# Varying an antibody Fv against CyaY

The target is CyaY, an iron-sulfur cluster assembly protein from Azotobacter vinelandii. The site is mainly a face of beta strands, bordered by loops and a few helical residues.

Target sequence: MSLTEARFHELIDDLQQNVEDVFEDSDLDVDLENSAGVLSVRFENGSQLILSRQEPLRQLWLAARSGGFHFDYDEAGGRWICDASGDSLGELLARVTLEQIGEELEFPEL

Starting heavy and light variable domains: VH: QVTLVESGGGVVQPGRSLRLSCAFSGFSLGTSVVGVGWIRQAPGKGLEWVAHIQGEDEKYYNPALKSRFTISRDNSKNTLYLQMNSLRAEDTAVYFCARIEWQNDMLFDYWGQGTTVTVSS VL: DIQMTQSPSFLSASVGDRVSITCKASQDIANYVAWYQQKPGKAPKLLIYYASELQSGVPDRFSGSGSGTDFTLTISSLQPEDFATYYCQQYDSTPWTFGQGTKLEIK

Modelled complex:
């Protein structure tokens, strides 16, 4: 049930790399910065997404224009799930990217 | 240093209009993860969310007030506005401007000192 | 609209006491609760966000707990500067709503 600290950080590192890969493989002009375990995605229009880790809670946090979203890892499904809505991280990233820059991107199962 | 300063309150008769201003510094709405909003407190009463803006143009209103109140901003001046029309006695309150910060879920992490609106005949 | 029912409305306690204030949401709001302290004539001050996270500069005698519908603010050893009115707030969905407040006074 509960993730070890090492497992938690491994999972966050993996998801952050996957998110970076999606943006790097796109035609979009974005600035990616990963510093101290926090991934920042800054779009050309100046808006951003911030993916951070909350170790004591074993959660991923996503900050976007529309609000803050918090995800627990679902071991059975192998995905991060929003604690309030039940949306996957991939679904939410696609939605907030579309809202902020008008672009449709597909994210892997996250 | 984050600061927010409200102005524009006063005594007005019912049915009249008033525009409140909030000058803020130490942050910018240009970052999409920050917002500013209005919270009011009637004398001796609790807190009531009025409206807020996130980023450049995402506006959210208390449905009970949306027909009479309009939130807006001027990016060139780092200023938030609240236009209040058709004022009623129950709108009498201290109106606070406050910041929202979504990276850490910090609602409402900085507040101004408030400006007082009194609606009285 | 989500109603936040705060209790007690009024609490009398002595310096050094452990006190708790509760807030009940009318529906499940996960952890989307903030707590504020307000002194007379002043703006509210954020104490706790996301149900249990302590705001920077807030003494660690303050703590938050709960999830879903039932939330608690606890002051482990009451200090003279803690006598104030306390509010909970939900931010799960608009309209964002506050509890009615708990006035904490010196016994």
């Amino acid at each position: 049930m509960s993730l070890t600290e090492a497992r938690f950080h491994e999972l966050i590192d993996d998801l952050q790399q996957n998110v970076e890969d999606v943006f790097e493989d796109s035609d979009l002009d974005v600035d990616l910065e990963n510093s101290a375990g926090v991934l920042s995605v800054r779009f050309e229009n100046g808006s951003q997404l911030i993916l951070s880790r909350q170790e004591p809670l074993r959660q991923l946090w996503l900050a976007a224009r529309s609000g803050g979203f918090h995800f627990d890892y679902d071991e059975a499904g192998g995905r991060w799930i929003c604690d309030a809505s039940g949306d996957s991280l991939g679904e939410l990233l696609a939605r907030v990217t579309l809202e902020q820059i008008g672009e449709e991107l597909e994210f892997p199962e996250l | 240093q984050v600061t927010l300063v409200e102005s524009g309150g006063g005594v007005v008769q019912p049915g009249r209009s008033l525009r409140l201003s909030c000058a803020f510094s130490g942050f910018s709405l240009g970052t999409s993860v920050v917002g500013v909003g209005w919270i009011r407190q009637a004398p001796g009463k609790g807190l009531e969310w009025v409206a807020h803006i996130q980023g450049e143009d995402e506006k959210y209103y208390n449905p009970a007030l949306k027909s009479r109140f309009t939130i807006s901003r001027d990016n060139s001046k780092n200023t938030l506005y609240l236009q209040m029309n058709s004022l009623r006695a129950e709108d009498t309150a201290v109106y606070f401007c406050a910041r929202i910060e979504w990276q850490n879920d910090m609602l409402f992490d900085y507040w101004g000192q408030g400006t007082t609106v009194t609606v009285s005949s | 609209d989500i109603q936040m029912t705060q209790s007690p409305s009024f609490l009398s306690a002595s310096v050094g006491d452990r006190v708790s204030i509760t807030c009940k949401a009318s529906q499940d709001i996960a952890n989307y609760v903030a707590w504020y302290q307000q002194k007379p004539g002043k703006a509210p001050k954020l104490l706790i966000y996301y149900a249990s996270e302590l705001q920077s500069g807030v003494p660690d005698r303050f703590s938050g707990s709960g999830s879903g519908t039932d939330f608690t603010l606890t002051i482990s050893s009451l200090q003279p500067e803690d006598f104030a009115t306390y509010y909970c707030q939900q931010y799960d969905s608009t309209p964002w709503t506050f509890g009615q407040g708990t006035k904490l006074e010196i016994k």

Numbering runs sequentially along each chain, not by an antibody scheme. Binder residues are labelled heavy or light, and all others belong to the target. No experiment stands behind these structures or outcomes; both are predictions.

At the start, the heavy chain covers a small hydrophobic patch at target I50 and A63 and forms a salt bridge with R65. Heavy D105, light Y32 and light Y50 gather around target H70, with further contacts to W61 and D83. Each trial makes one or two swaps in the parent, the best design so far, and is judged against it.

## Trial 1: heavy G30Y and M106F

Introduced together, heavy G30Y and M106F are a large improvement for predicted binding. In CDR-H1, the glycine only grazes target G46, whereas the tyrosine rests against it. In CDR-H3, the methionine has no lasting contact, but phenylalanine lies across target A63, G67 and G68. Such small residues leave backbone accessible, which plausibly suits a flat ring. Nearby, heavy W102 shifts from target G67 onto I50 and A63. Neither swap can take sole credit, and both carry forward.

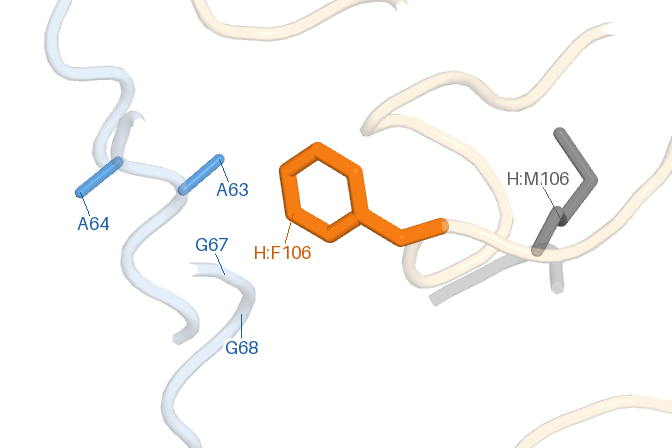
Heavy M106F beside target A63, A64, G67 and G68, with the old side chain gray, the new one orange and target residues blue. In every panel, a dashed line is a polar contact in that particular model; the text follows the consensus of the predictions, so the two can differ.

## Trial 2: heavy F106W

Under heavy F106W, modelled affinity moves sharply downward. Tryptophan keeps contact with target G67 and hydrogen-bonds to its backbone, but gives up A63 and G68. Heavy Y30, S32 and V33 each lose a contact too. The larger ring seems to fit poorly, at a cost that new hydrogen bonds do not repay. The parent keeps phenylalanine.

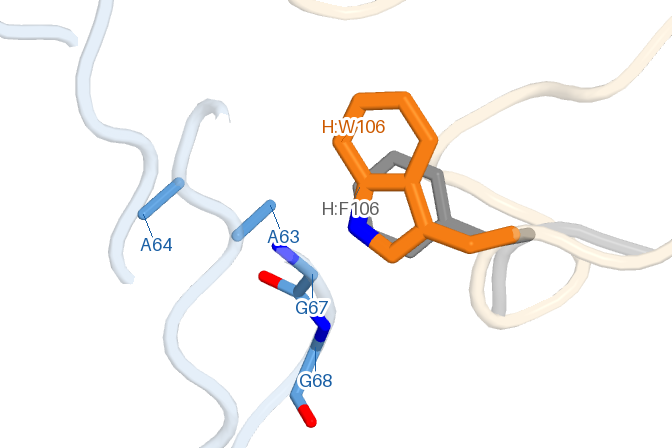
Heavy F106W beside target A63, A64, G67 and G68.

## Trial 3: heavy Y30G and V33K

Predicted affinity for the heavy Y30G and V33K variant drops steeply. In the parent, the tyrosine meets target G46 and the valine nestles against Q48, I50 and A63. The variant cannot be placed reliably, so its contacts are unknown. Losing a ring or pushing charge into a hydrophobic patch could each do harm, and neither swap is kept.

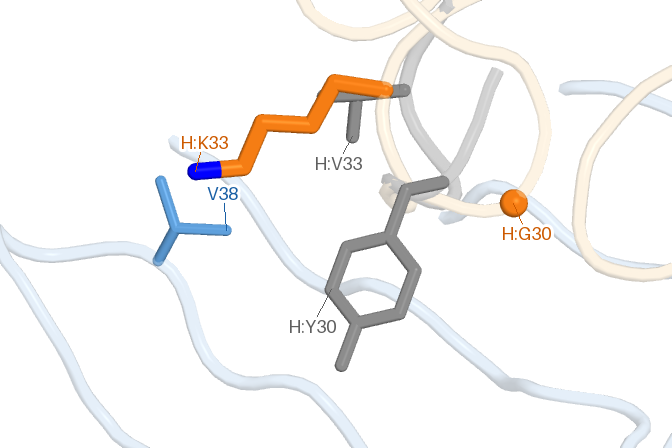
Heavy V33K and Y30G with target V38, the old binder overlaid on the new pose.

## Trial 4: heavy Y30G and light Y49S

Per the model, heavy Y30G with light Y49S severely impairs recognition of the target. Light Y49, although a framework residue, leans on target W61, while heavy Y30 covers G46. Removing both rings may weaken separate parts of the interface, but no trustworthy pose emerges to confirm this. The parent stands.

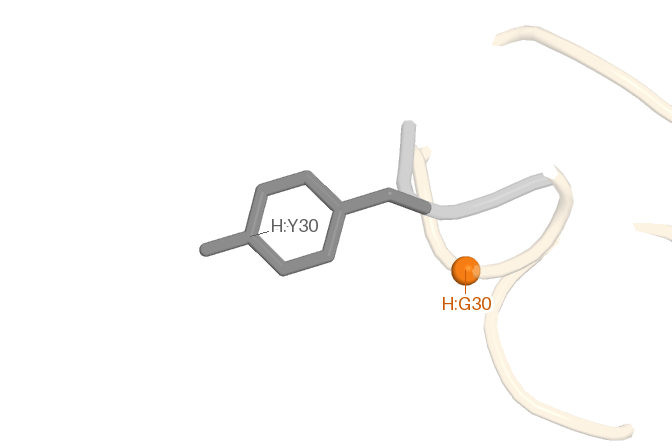
Heavy Y30G, with the old binder overlaid on the new pose and no target residue close enough to draw.

## Trial 5: heavy Y30G and W102M

The heavy Y30G and W102M swaps greatly reduce computed affinity. The parent's tryptophan covers target I50 and A63, and a slender, flexible methionine may be a poor substitute, though the variant's pose is too uncertain to tell. Both swaps are dropped. Heavy Y30G is common to trials 3 to 5, but always has a partner, so its own cost is unresolved.

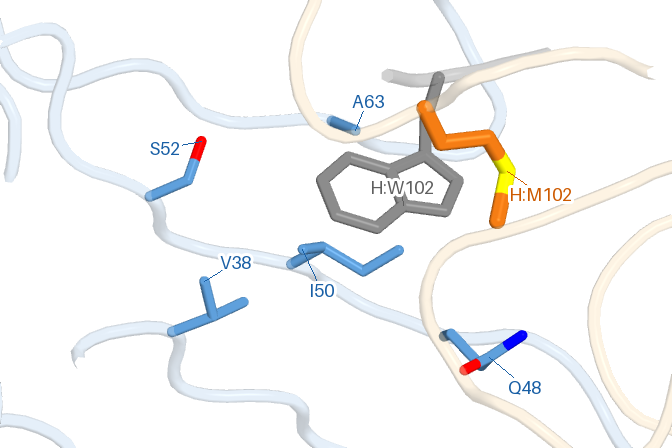
Heavy W102M with target V38, Q48, I50, S52 and A63.

## Trial 6: heavy E58D

In this binder, heavy E58D is a slight improvement for predicted binding. Both acids sit against target R65 and form a salt bridge with it from CDR-H2. Aspartate is one carbon shorter and may let the neighboring loop settle a little differently, since heavy V33 now also touches target A64. The swap carries forward.

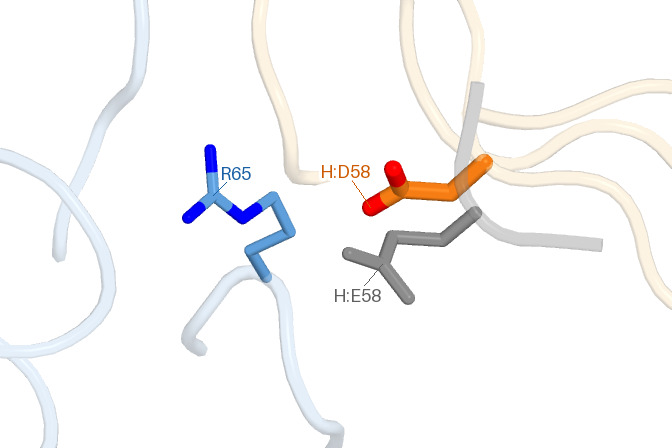
Heavy E58D beside target R65.

## Trial 7: heavy D58K and light N31G

With heavy D58K and light N31G, expected affinity falls a long way. Lysine still touches target R65, but the salt bridge gives way to a pair of positive charges. Light position 31 has no stable contact before or after. Charge reversal is therefore the likelier cause, though glycine could also loosen CDR-L1. The parent is unchanged.

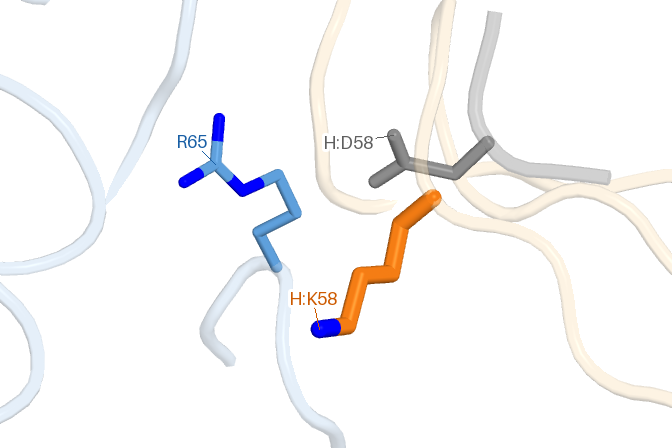
Heavy D58K beside target R65.

## Trial 8: heavy S32E and W102Y

Predicted affinity for the heavy S32E and W102Y variant goes far down. The parent's serine fits against target S47 and R65 and hydrogen-bonds to the Q48 backbone. Glutamate may be too long for that space, and tyrosine may cover I50 and A63 less fully than tryptophan. Without a dependable pose, these remain conjectures. Neither swap is retained.

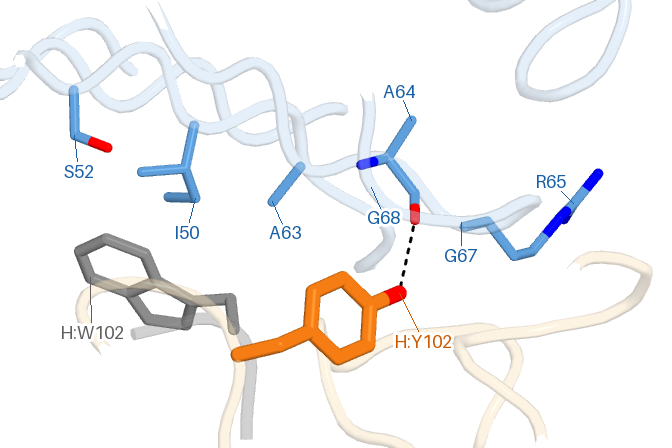
Heavy W102Y with target I50, S52, A63, A64, R65, G67 and G68.

## Trial 9: light N31K and E53Y

According to the model, light N31K with E53Y impairs recognition. Light position 31 still makes no lasting contact. At light position 53, glutamate rests on target L57, while tyrosine instead touches and hydrogen-bonds to Q54. Several heavy-chain contacts also change. Leaving L57 may matter, but the contacts give no clear explanation. The parent stays.

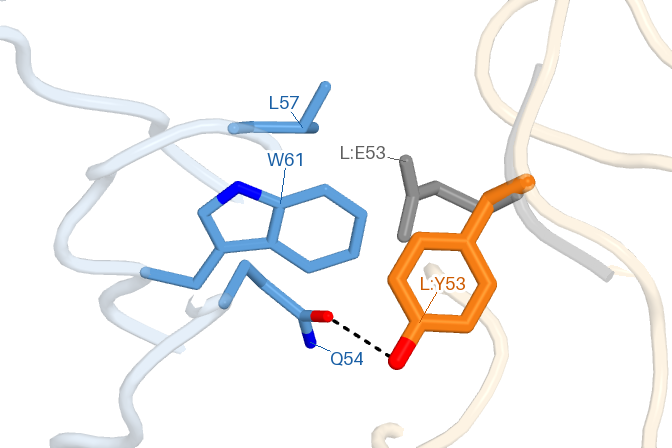
Light E53Y with target Q54, L57 and W61.

## Trial 10: light A30K and N31R

The light A30K and N31R swaps slightly enhance modelled affinity. Neither original residue steadily engages the target, whereas lysine reaches A84 and arginine just brushes L57. The longer side chains appear to extend the rim of the interface. Their charge may also suit nearby target D83, although no salt bridge appears. Both carry forward.

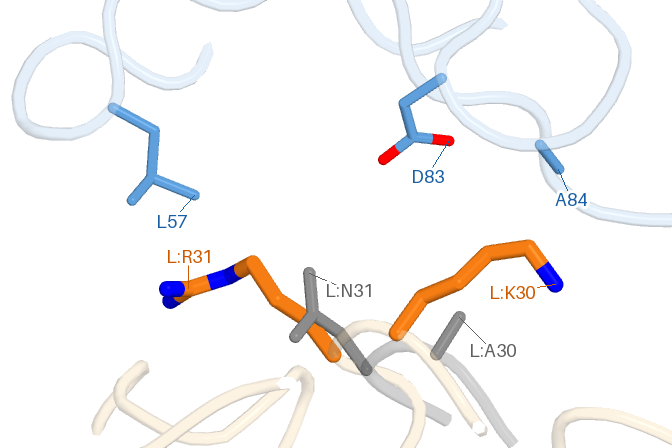
Light A30K and N31R with target L57, D83 and A84.

## Trial 11: heavy D58W

Introduced into this parent, heavy D58W is a setback for predicted binding. Tryptophan remains against target R65 but cannot complement its charge as aspartate and glutamate can, which probably explains the loss. Heavy Y60 gains a hydrogen bond to the R65 backbone, while light K30 leaves target A84. Aspartate is kept.

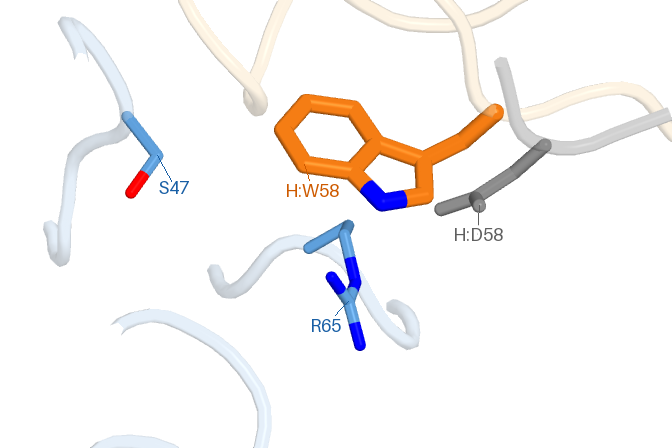
Heavy D58W beside target S47 and R65.

## Trial 12: light D92H

Under light D92H, computed affinity moves downward. Neither residue holds a target contact from this CDR-L3 position, so the effect looks indirect. Heavy W102 slides from target I50 and A63 to G67 and G68, heavy Q103 takes over I50, and heavy F106 loses A63. This resembles the starting arrangement of CDR-H3, and the swap is dropped.

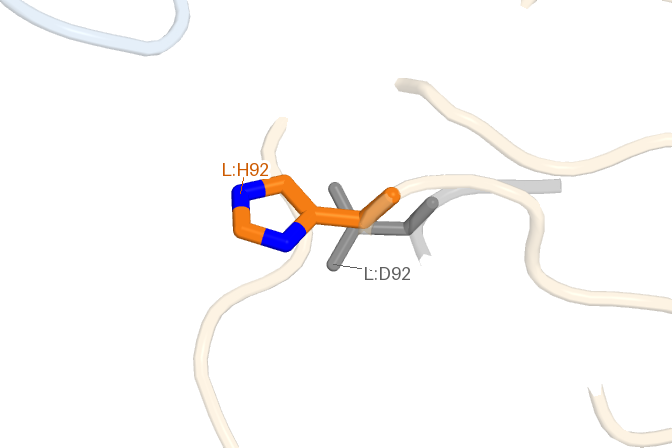
Light D92H, with no target residue close enough to draw.

## Trial 13: light D92Y

Predicted affinity for the light D92Y variant goes up. Unlike aspartate, tyrosine makes glancing contact with target A84, and light Y32 now also presses against D83. Histidine removes the same negative charge with the opposite outcome, so charge alone is an unlikely explanation. Tyrosine may support the rim while leaving CDR-H3 undisturbed. It carries forward.

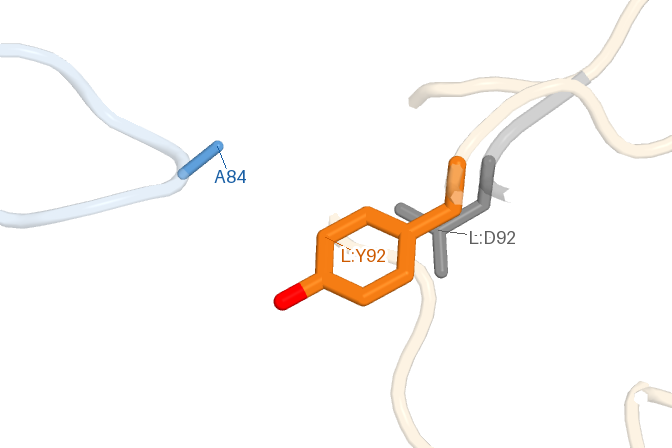
Light D92Y beside target A84.

## Trial 14: heavy T31Y and F106L

Per the model, heavy T31Y with F106L strongly impairs recognition. Threonine sits against target Q48, whereas tyrosine only skims R42, G46 and Q48. Leucine keeps G67 but loses phenylalanine's contacts with A63 and G68. New backbone hydrogen bonds form, yet heavy Y30 and S32 lose their hold on target G46 and S47, respectively. Either swap could be responsible, and neither is kept.

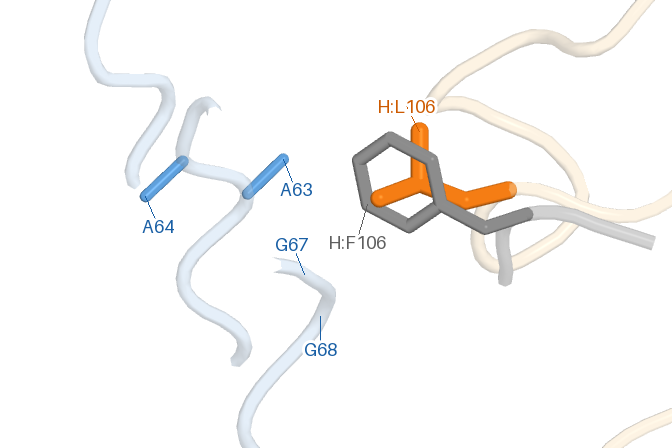
Heavy F106L beside target A63, A64, G67 and G68.

## The resulting design and what CyaY favors

The best design comes from trial 13. It carries heavy G30Y, E58D and M106F with light A30K, N31R and D92Y. Its predicted binding is far better than the start's, and its interface is modelled with confidence.

Final sequences: VH: QVTLVESGGGVVQPGRSLRLSCAFSGFSLYTSVVGVGWIRQAPGKGLEWVAHIQGEDDKYYNPALKSRFTISRDNSKNTLYLQMNSLRAEDTAVYFCARIEWQNDFLFDYWGQGTTVTVSS VL: DIQMTQSPSFLSASVGDRVSITCKASQDIKRYVAWYQQKPGKAPKLLIYYASELQSGVPDRFSGSGSGTDFTLTISSLQPEDFATYYCQQYYSTPWTFGQGTKLEIK

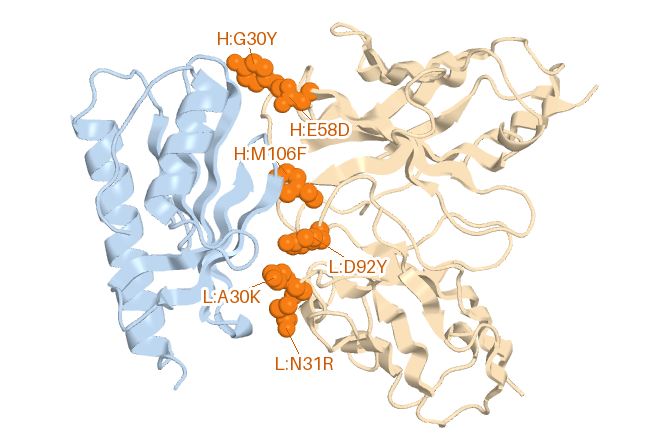
The final complex, with the target pale blue, the binder pale orange and side chains that differ from the start as orange spheres.

The predictions favor a hydrophobic center: heavy V33 and W102 over target I50 and A63, and heavy F106 across A63, G67 and G68. Beside it, they favor an acid at heavy 58 facing target R65, with aspartate slightly ahead. Heavy Y30 and the small polar heavy T31 and S32 appear to suit target G46 to Q48, though their support, like that for heavy V33 and W102, comes from paired swaps.

Light Y32, Y49 and Y50, with heavy D105, hold the region around target W61, H70 and D83, although none is tested alone. At the rim, the predictions favor tyrosine at light 92 and, modestly, long basic residues at light 30 and 31 together.

They argue against losing the acid at heavy 58, placing tryptophan at heavy 106 or histidine at light 92, and, less certainly, removing interface rings or adding charge at heavy 32 and 33. Extra hydrogen bonds do not appear to compensate for lost packing at the center.